Antibody variants against a bacterial CMP/dCMP deaminase

The target is a bacterial CMP/dCMP deaminase zinc-binding protein: MQHTQLYKKAQALTNTRTLTPECVVGEVGCALQTDRGNMYVGTSIDAACGIGFCAEQSAIASMVAGGESRITAIVAVDSNGNIVPPCGRCREMIYQVNHDNIDTEVMLAEDRMIKLADLLPERWQAIR

The starting antibody Fv, numbered sequentially along each chain: VH: EVQLVESGGGLVQPGGSLRLSCAASGFTFKFGGMSWVRQAPGKGLEWVATIWKVLGEKYYLDSVKGRFTISRDSSKNTLYLQMNSLRAEDTAVYYCAPWPGKDSGYWGQGTLVTVSS VL: DIQMTQSPSSLSASVGDRVTITCKASQNIEKFLAWYQQKPGKAPKTLIYLASNLQTGVPSRFSGSGSGTDFTLTISSLQPEDFATYFCLQDYSNLETFGQGTKVEIK

This is the structural model for those sequences.
């Protein structure tokens, strides 16, 4: 587990820039590590008409394109270097790509890692 | 403005100890990594140690491992380097610097450490 | 350990010249490379981070490029204040490594 390396790769993707007046990229960077030890990264796209997506979604898309789905650790970092917890959509997406990701370690702060299970309790997939 | 000021250098005999400080203003050590980098007279730059905010992780140049300890005090916005068992080859100007990233472009002025009999 | 080799070790150039300095890593370091400038008797300052991003306050005549193992710092039109020694640093691994330096002198 290389938490510093994960943070460094996420921060490297935080180069904020305006592509067009309605599209800003790079405000958040994300890195994740898989059970094979590979790391995938992604950046945020903030776009008009609700078509943007989080850095986590970008990183997950890259992982899936690489043929993997089991995430052991994930972190998102903003352009100021702050760790940003995943939003609800991103928590759900982590779980949906592989249900063993309920055990994914999510970095919430510099000194705090927590399992996805604690961030996504009472999942709708577990019909009662 | 961002300002880094190193202090604590001086003349010390082999086997002695020194504690270097790097006081920061206009910038905090809250995030990322902070490093000590040294430069022997007439030589290039050599990385010495880095402390990361992420879980307090610390990394050292092999030749100083076990002798030097990097630390920080966030309440004082200050980085430290405790140097024990000093050797002649540790003679250098010691700089503190943030891990290179956005708006992390300034180094301190350096503090000279001379190790000789 | 990751070794960084700079080329050339020194060069002479005139004001207005285009100057190119290269840095080669012993293994893939992705884009985790920084460039520094140091004038005699002064502390270094950061020019470029993550291979190609210009640090705040650095003139646009400086640029960086490359990824993987081969990296380049370019000064498009050398100015009198640019005569200095330049260093690259890899920060891909947790054990950081500087290149040997390149001294840029007036011709």
């Amino acid at each position: 587990m290389q938490h510093t390396q994960l943070y460094k790769k996420a921060q490297a993707l935080t180069n904020t820039r305006t592509l067009t007046p309605e599209c800003v990229v790079g405000e958040v960077g994300c890195a994740l590590q898989t059970d094979r030890g590979n790391m995938y990264v992604g950046t945020s796209i903030d776009a008009a008409c609700g078509i943007g997506f989080c850095a986590e979604q970008s990183a997950i898309a890259s992982m899936v394109a690489g043929g993997e789905s089991r995430i052991t650790a994930i972190v998102a970092v903003d352009s100021n270097g702050n760790i940003v917890p995943p939003c609800g959509r991103c928590r759900e997406m982590i779980y949906q790509v592989n249900h063993d990701n309920i055990d994914t370690e999510v970095m919430l702060a510099e000194d705090r890692m927590i399992k996805l299970a604690d961030l996504l309790p009472e999942r709708w997939q577990a019909i009662r | 403005e961002v300002q880094l000021v190193e202090s604590g250098g001086g003349l010390v005999q082999p086997g002695g100890s020194l504690r270097l400080s790097c006081a920061a203003s206009g910038f905090t050590f809250k995030f990322g990594g902070m490093s000590w980098v040294r430069q022997a007279p007439g030589k290039g730059l050599e990385w010495v140690a880095t402390i990361w905010k992420v879980l307090g992780e610390k990394y050292y140049l092999d030749s100083v491992k076990g002798r030097f300890t990097i630390s920080r005090d966030s309440s004082k916005n200050t980085l430290y380097l405790q140097m024990n068992s000093l050797r002649a080859e540790d003679t250098a100007v010691y700089y503190c610097a943030p891990w290179p990233g956005k708006d992390s472009g300034y180094w301190g002025q350096g503090t000279l450490v001379t190790v000789s009999s | 350990d990751i070794q960084m080799t700079q080329s050339p070790s020194s060069l002479s150039a005139s004001v207005g010249d285009r100057v190119t300095i290269t840095c080669k890593a012993s293994q893939n370091i992705e884009k985790f490379l920084a460039w520094y400038q140091q004038k005699p008797g002064k502390a270094p300052k950061t020019l470029i981070y993550l291979a190609s991003n210009l640090q705040t306050g650095v003139p646009s005549r400086f640029s960086g490029s490359g990824s993987g193992t081969d990296f380049t710092l370019t000064i498009s039109s050398l100015q009198p204040e640019d005569f200095a020694t330049y260093f690259c640093l890899q920060d891909y691994s947790n054990l950081e490594t500087f290149g040997q330096g390149t001294k840029v002198e007036i011709k």

All structures and binding effects here are computed, and it would take experiments to confirm them.

Should VH Val54Ile be considered a gain-of-binding variant? No, predicted binding is unchanged. In CDR-H2, valine rests against the target's His3, Tyr7 and Met107. Isoleucine, one carbon larger, keeps these contacts and also reaches Ile83 and Glu110, without evident benefit. The starting sequence remains the working design, against which variants are compared.

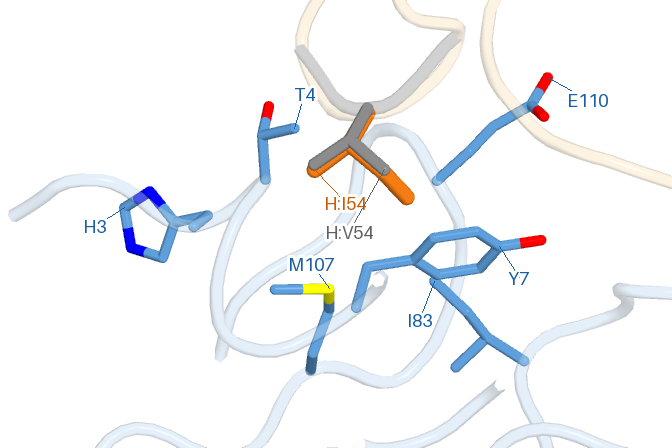
VH Val54Ile with the old side chain in gray, the new one in orange, and target residues including His3, Tyr7 and Met107 in blue. Throughout, dashed lines are the polar contacts of just the one model drawn; a bond that most other predictions lack is treated as absent in the text.

How would you describe the impact of VH Lys53Arg on binding? Negligible, the predictions suggest. This CDR-H2 lysine lies against the target's Glu110 and forms a salt bridge with it. Arginine keeps the positive charge and does the same job, so lysine stays.

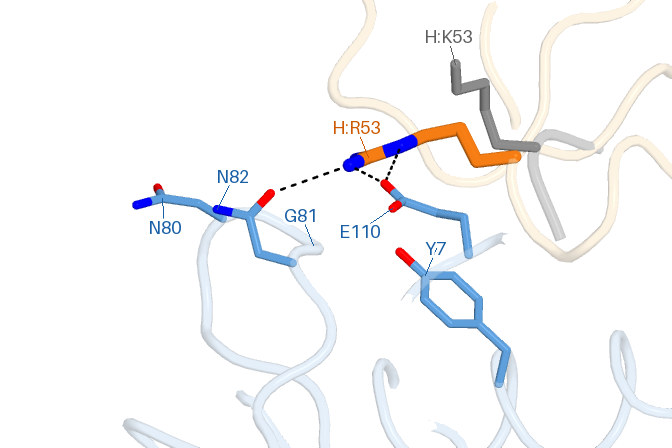
VH Lys53Arg with target residues Tyr7, Asn80 and Glu110.

Is binding impaired by VH Lys102Arg? No, it is predicted to be preserved. The CDR-H3 lysine only grazes the target's Ser79, whereas arginine settles against Thr14 and hydrogen-bonds to its backbone. VH Phe31 also picks up the target's Asn80. These added contacts bring no clear advantage, and the substitution is set aside.

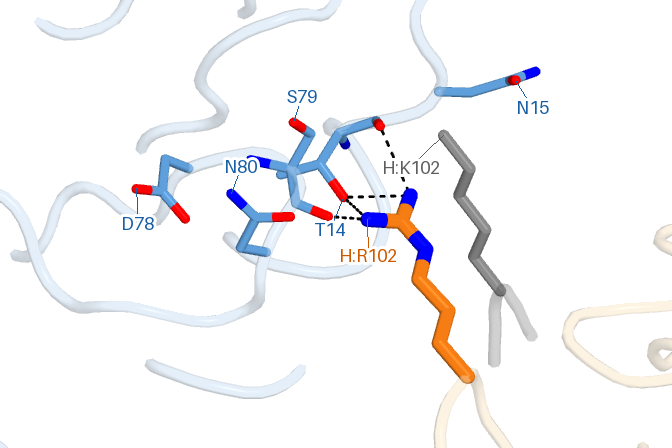
VH Lys102Arg with target residues Thr14, Asn15 and Ser79.

Is VH Gly32Asp a downgrade from the working design? No, it is essentially a lateral move in the predictions. Glycine, in CDR-H1, has no side chain and hardly meets the target's helical Tyr7. Aspartate leans on that tyrosine and hydrogen-bonds to it, but the cost of taking a charged group out of water may cancel the benefit. Glycine remains.

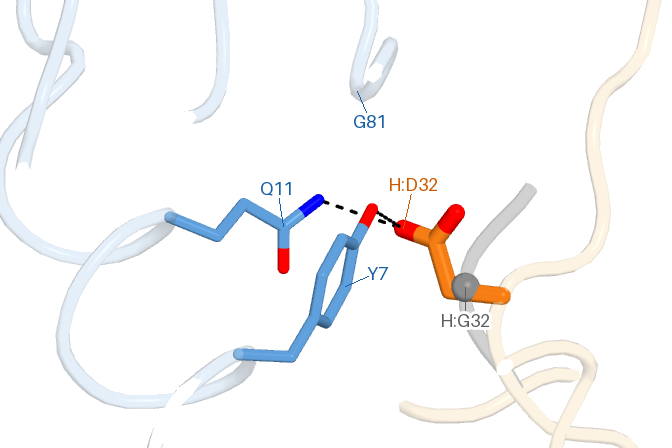
VH Gly32Asp with target residues Tyr7, Gln11 and Gly81.

Does VH Gly32Met do anything to binding at all? Yes, it is predicted to strengthen it. Methionine lays a flexible, nonpolar side chain against the target's Tyr7, where glycine offered almost nothing. Since aspartate also reached Tyr7 without helping, the ring seems to prefer a hydrophobic partner.

Neighboring contacts shift too and may contribute: VH Val54 gains the target's Thr4, and VH Glu57 hydrogen-bonds to the backbone of target His3, while VH Lys53 loses its salt bridge to Glu110. Met32 joins the working design.

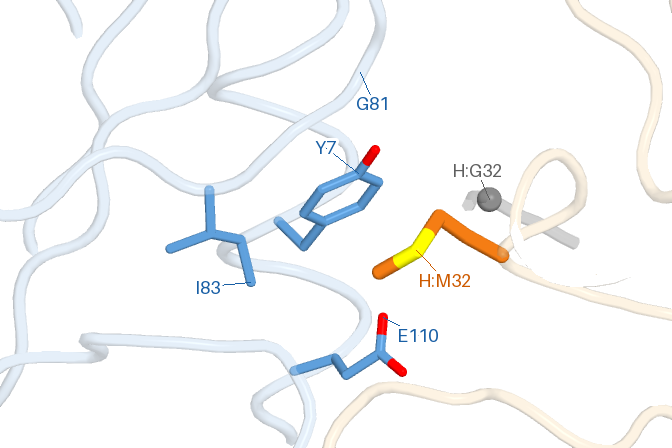
VH Gly32Met with target residues Tyr7, Ile83 and Glu110.

Is VL Tyr92Glu a neutral change as far as binding goes? Yes, it is computed to be neutral. This CDR-L3 tyrosine hydrogen-bonds through its backbone to the target's Gln5. Glutamate keeps that bond, adds another to Gln5 and forms a salt bridge with Lys9. Water competes for such polar partners, which may be why they yield so little. Tyrosine is retained.

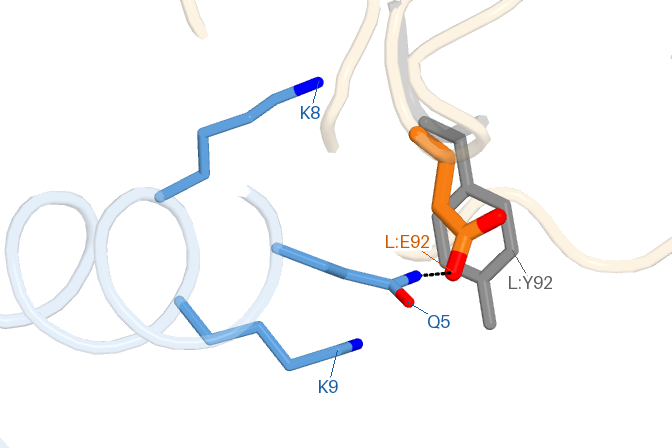
VL Tyr92Glu with target residues Gln5, Lys8 and Lys9.

Should VH Tyr59Phe count as a gain-of-binding variant? No, modelled binding stays about level. The CDR-H2 tyrosine rests on the target's Gln2, while phenylalanine, lacking the hydroxyl, gives up that contact and just brushes Thr4. The contact near the start of the target chain appears dispensable, but with nothing gained, Tyr59 stays.

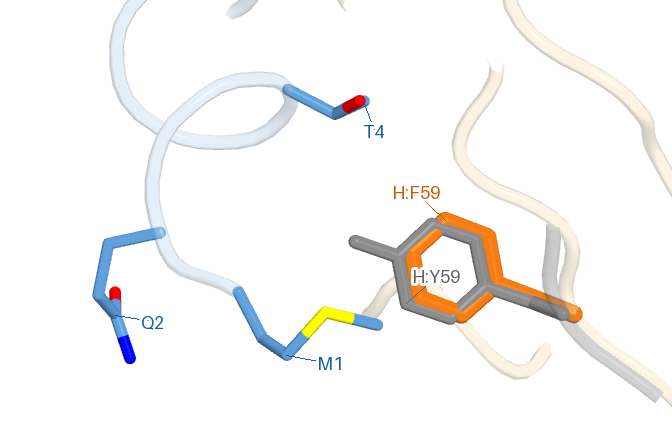
VH Tyr59Phe with target residues Met1, Gln2 and Thr4.

What is the impact of VH Leu55Phe on binding? Positive, according to the predictions. This CDR-H2 leucine touches the target's His3, Asp111 and Met113 and makes a backbone-to-backbone hydrogen bond with Glu110. Phenylalanine preserves all of this and extends the side-chain contact to Glu110 and Arg112.

The broad ring probably covers this stretch of strand and loop more fully, since even charged residues offer nonpolar carbons to lie against. Phe55 is carried forward alongside Met32.

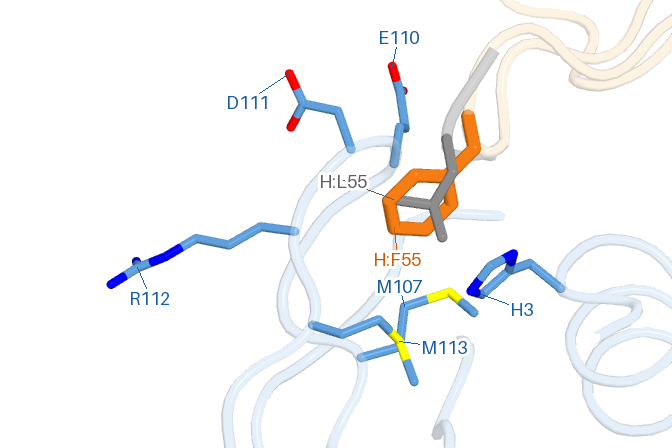
VH Leu55Phe with target residues His3, Glu110, Asp111, Arg112 and Met113.

Is binding impaired by VL Asn94Asp? No, it is expected to hold steady. The CDR-L3 asparagine hydrogen-bonds to the target's Gln2 and Lys8, and aspartate bonds to Gln5 instead. A negative charge near Lys8 might look attractive, but no salt bridge appears in the model. Asparagine is kept.

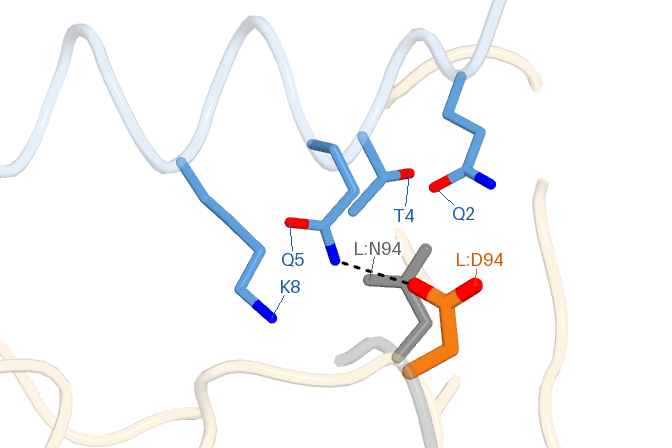
VL Asn94Asp with target residues Gln2, Gln5 and Lys8.

Is VH Val54Ile a downgrade now that the working design carries VH Gly32Met/Leu55Phe? No, it is a predicted upgrade. Valine here contacts the target's His3, Thr4, Tyr7 and Met107. Isoleucine holds on to His3, Thr4 and Tyr7 and trades Met107 for Glu110.

The same substitution was neutral in the starting design, where it also reached Glu110, so that contact alone does not explain the gain. Perhaps the larger side chain fits more snugly with Met32 and Phe55 in place, though neither can be singled out. Ile54 enters the working design.

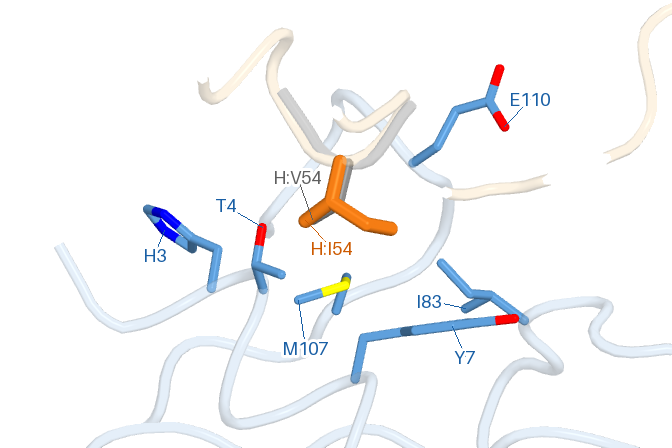
VH Val54Ile with target residues His3, Thr4, Tyr7, Met107 and Glu110.

Does VL Tyr92Ile do anything to binding? Not really, the predicted effect is neutral. Isoleucine keeps tyrosine's backbone hydrogen bond to the target's Gln5. Aromatic, acidic and branched side chains have now fared alike at this CDR-L3 position, suggesting that its backbone does the work. Tyr92 remains.

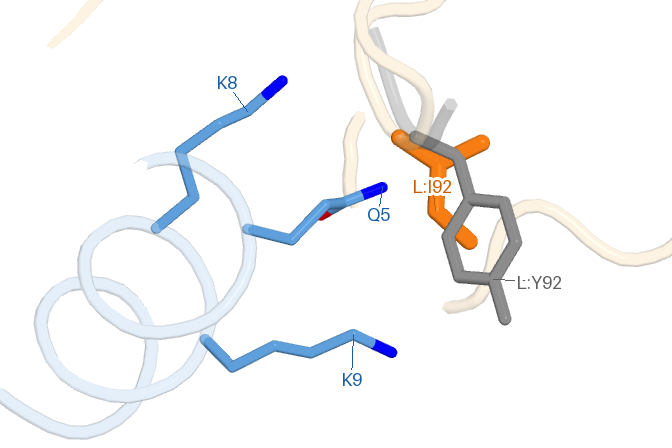
VL Tyr92Ile with target residues Gln5, Lys8 and Lys9.

Is VH Phe55Thr a neutral change for binding? No, it is predicted to be detrimental. Small, polar threonine keeps the backbone hydrogen bond with the target's Glu110 but loses the ring's contacts with His3 and the whole stretch from Glu110 to Met113.

Elsewhere in CDR-H2, Ile54 loses the target's Thr4, and Glu57 loses hydrogen bonds to His3 and the Thr4 backbone. New contacts from VH Met32 to the target's Ile83 and Glu110 do not compensate. The order of phenylalanine, then leucine, with threonine also below phenylalanine, is best read simply: a large nonpolar surface seems to suit this site. Phe55 stays.

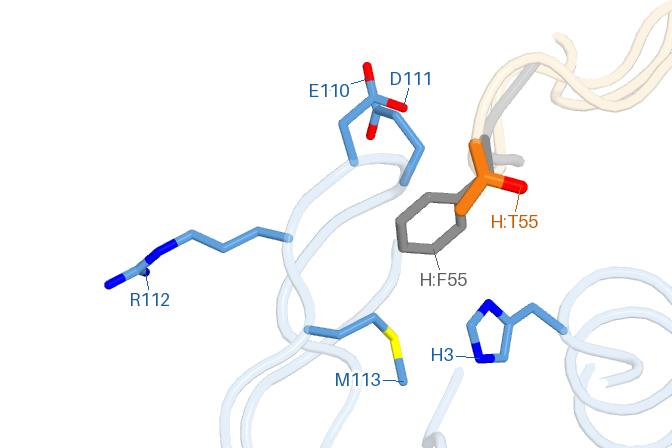
VH Phe55Thr with target residues His3, Glu110, Asp111, Arg112 and Met113.

Should VL Asn94Ser be considered a gain-of-binding variant? No, computed binding is much the same. In the working design, asparagine hydrogen-bonds to the target's Lys8, whereas the shorter serine bonds to Gln2. As with aspartate, one polar partner seems as good as another at this CDR-L3 position, and Asn94 is retained.

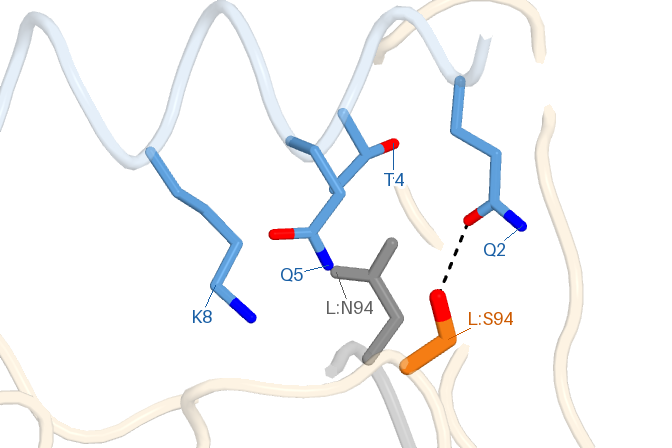
VL Asn94Ser with target residues Gln2, Gln5 and Lys8.

How would you describe the impact of VL Ser93Ala? Negligible for predicted binding. This CDR-L3 serine only skims the target's Gln5, and alanine is just as lightly engaged with Lys8. The hydroxyl apparently contributes little, and the working design is unchanged.

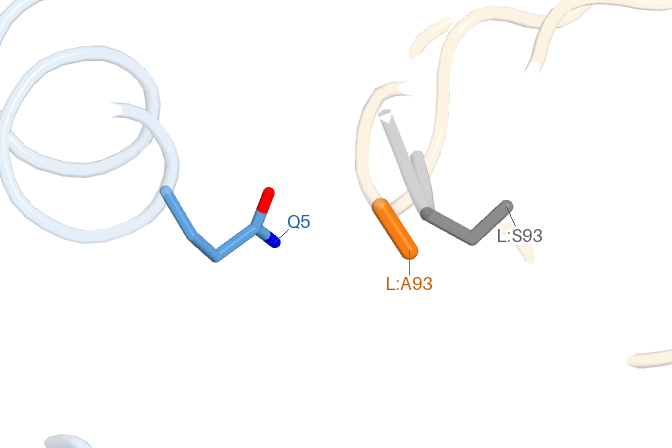
VL Ser93Ala with target residue Gln5.

The best design overall carries VH Gly32Met/Val54Ile/Leu55Phe with the original VL. It is predicted to bind far better than the starting design, and its interface is modelled with confidence.

Its sequence is: VH: EVQLVESGGGLVQPGGSLRLSCAASGFTFKFMGMSWVRQAPGKGLEWVATIWKIFGEKYYLDSVKGRFTISRDSSKNTLYLQMNSLRAEDTAVYYCAPWPGKDSGYWGQGTLVTVSS VL: DIQMTQSPSSLSASVGDRVTITCKASQNIEKFLAWYQQKPGKAPKTLIYLASNLQTGVPSRFSGSGSGTDFTLTISSLQPEDFATYFCLQDYSNLETFGQGTKVEIK

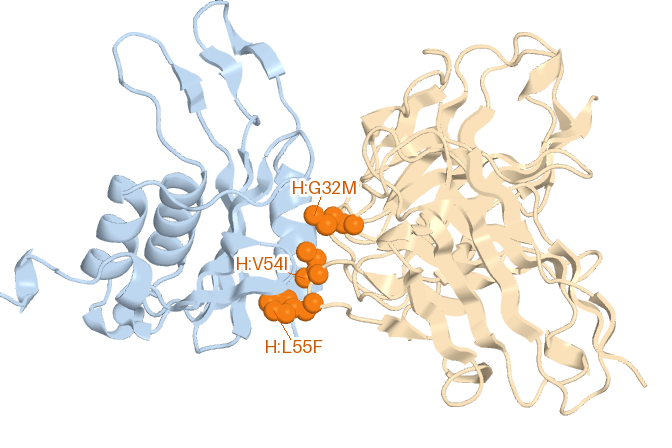
The final complex, with the target in pale blue, the binder in pale orange and the side chains that differ from the start as orange spheres.

What does this target want from a binder? The predictions favor fuller hydrophobic coverage of the patch formed by its N-terminal helix and the segment from Glu110 to Met113. That means methionine at VH 32 against the target's Tyr7, and phenylalanine at VH 55 spanning His3 and that segment, with its backbone bonded to Glu110. With those in place, isoleucine is favored over valine at VH 54.

Positions that were never varied complete the modelled interface. The aromatic rings of VH Trp52, VH Trp99 and VL Phe32 surround the target's Lys8, and VL Leu50 meets Ala12. VH Glu57 hydrogen-bonds to His3 and Thr4, VL Glu30 pairs with Lys9, and the VL Asp91 backbone bonds to Lys8.

The predictions argue against a small polar residue at VH 55. They show no reward for aspartate at VH 32, arginine at VH 53 or 102, or the changes tried at VH 59 and VL 92 to 94. On this surface they favor well-placed nonpolar bulk over extra hydrogen bonds and salt bridges.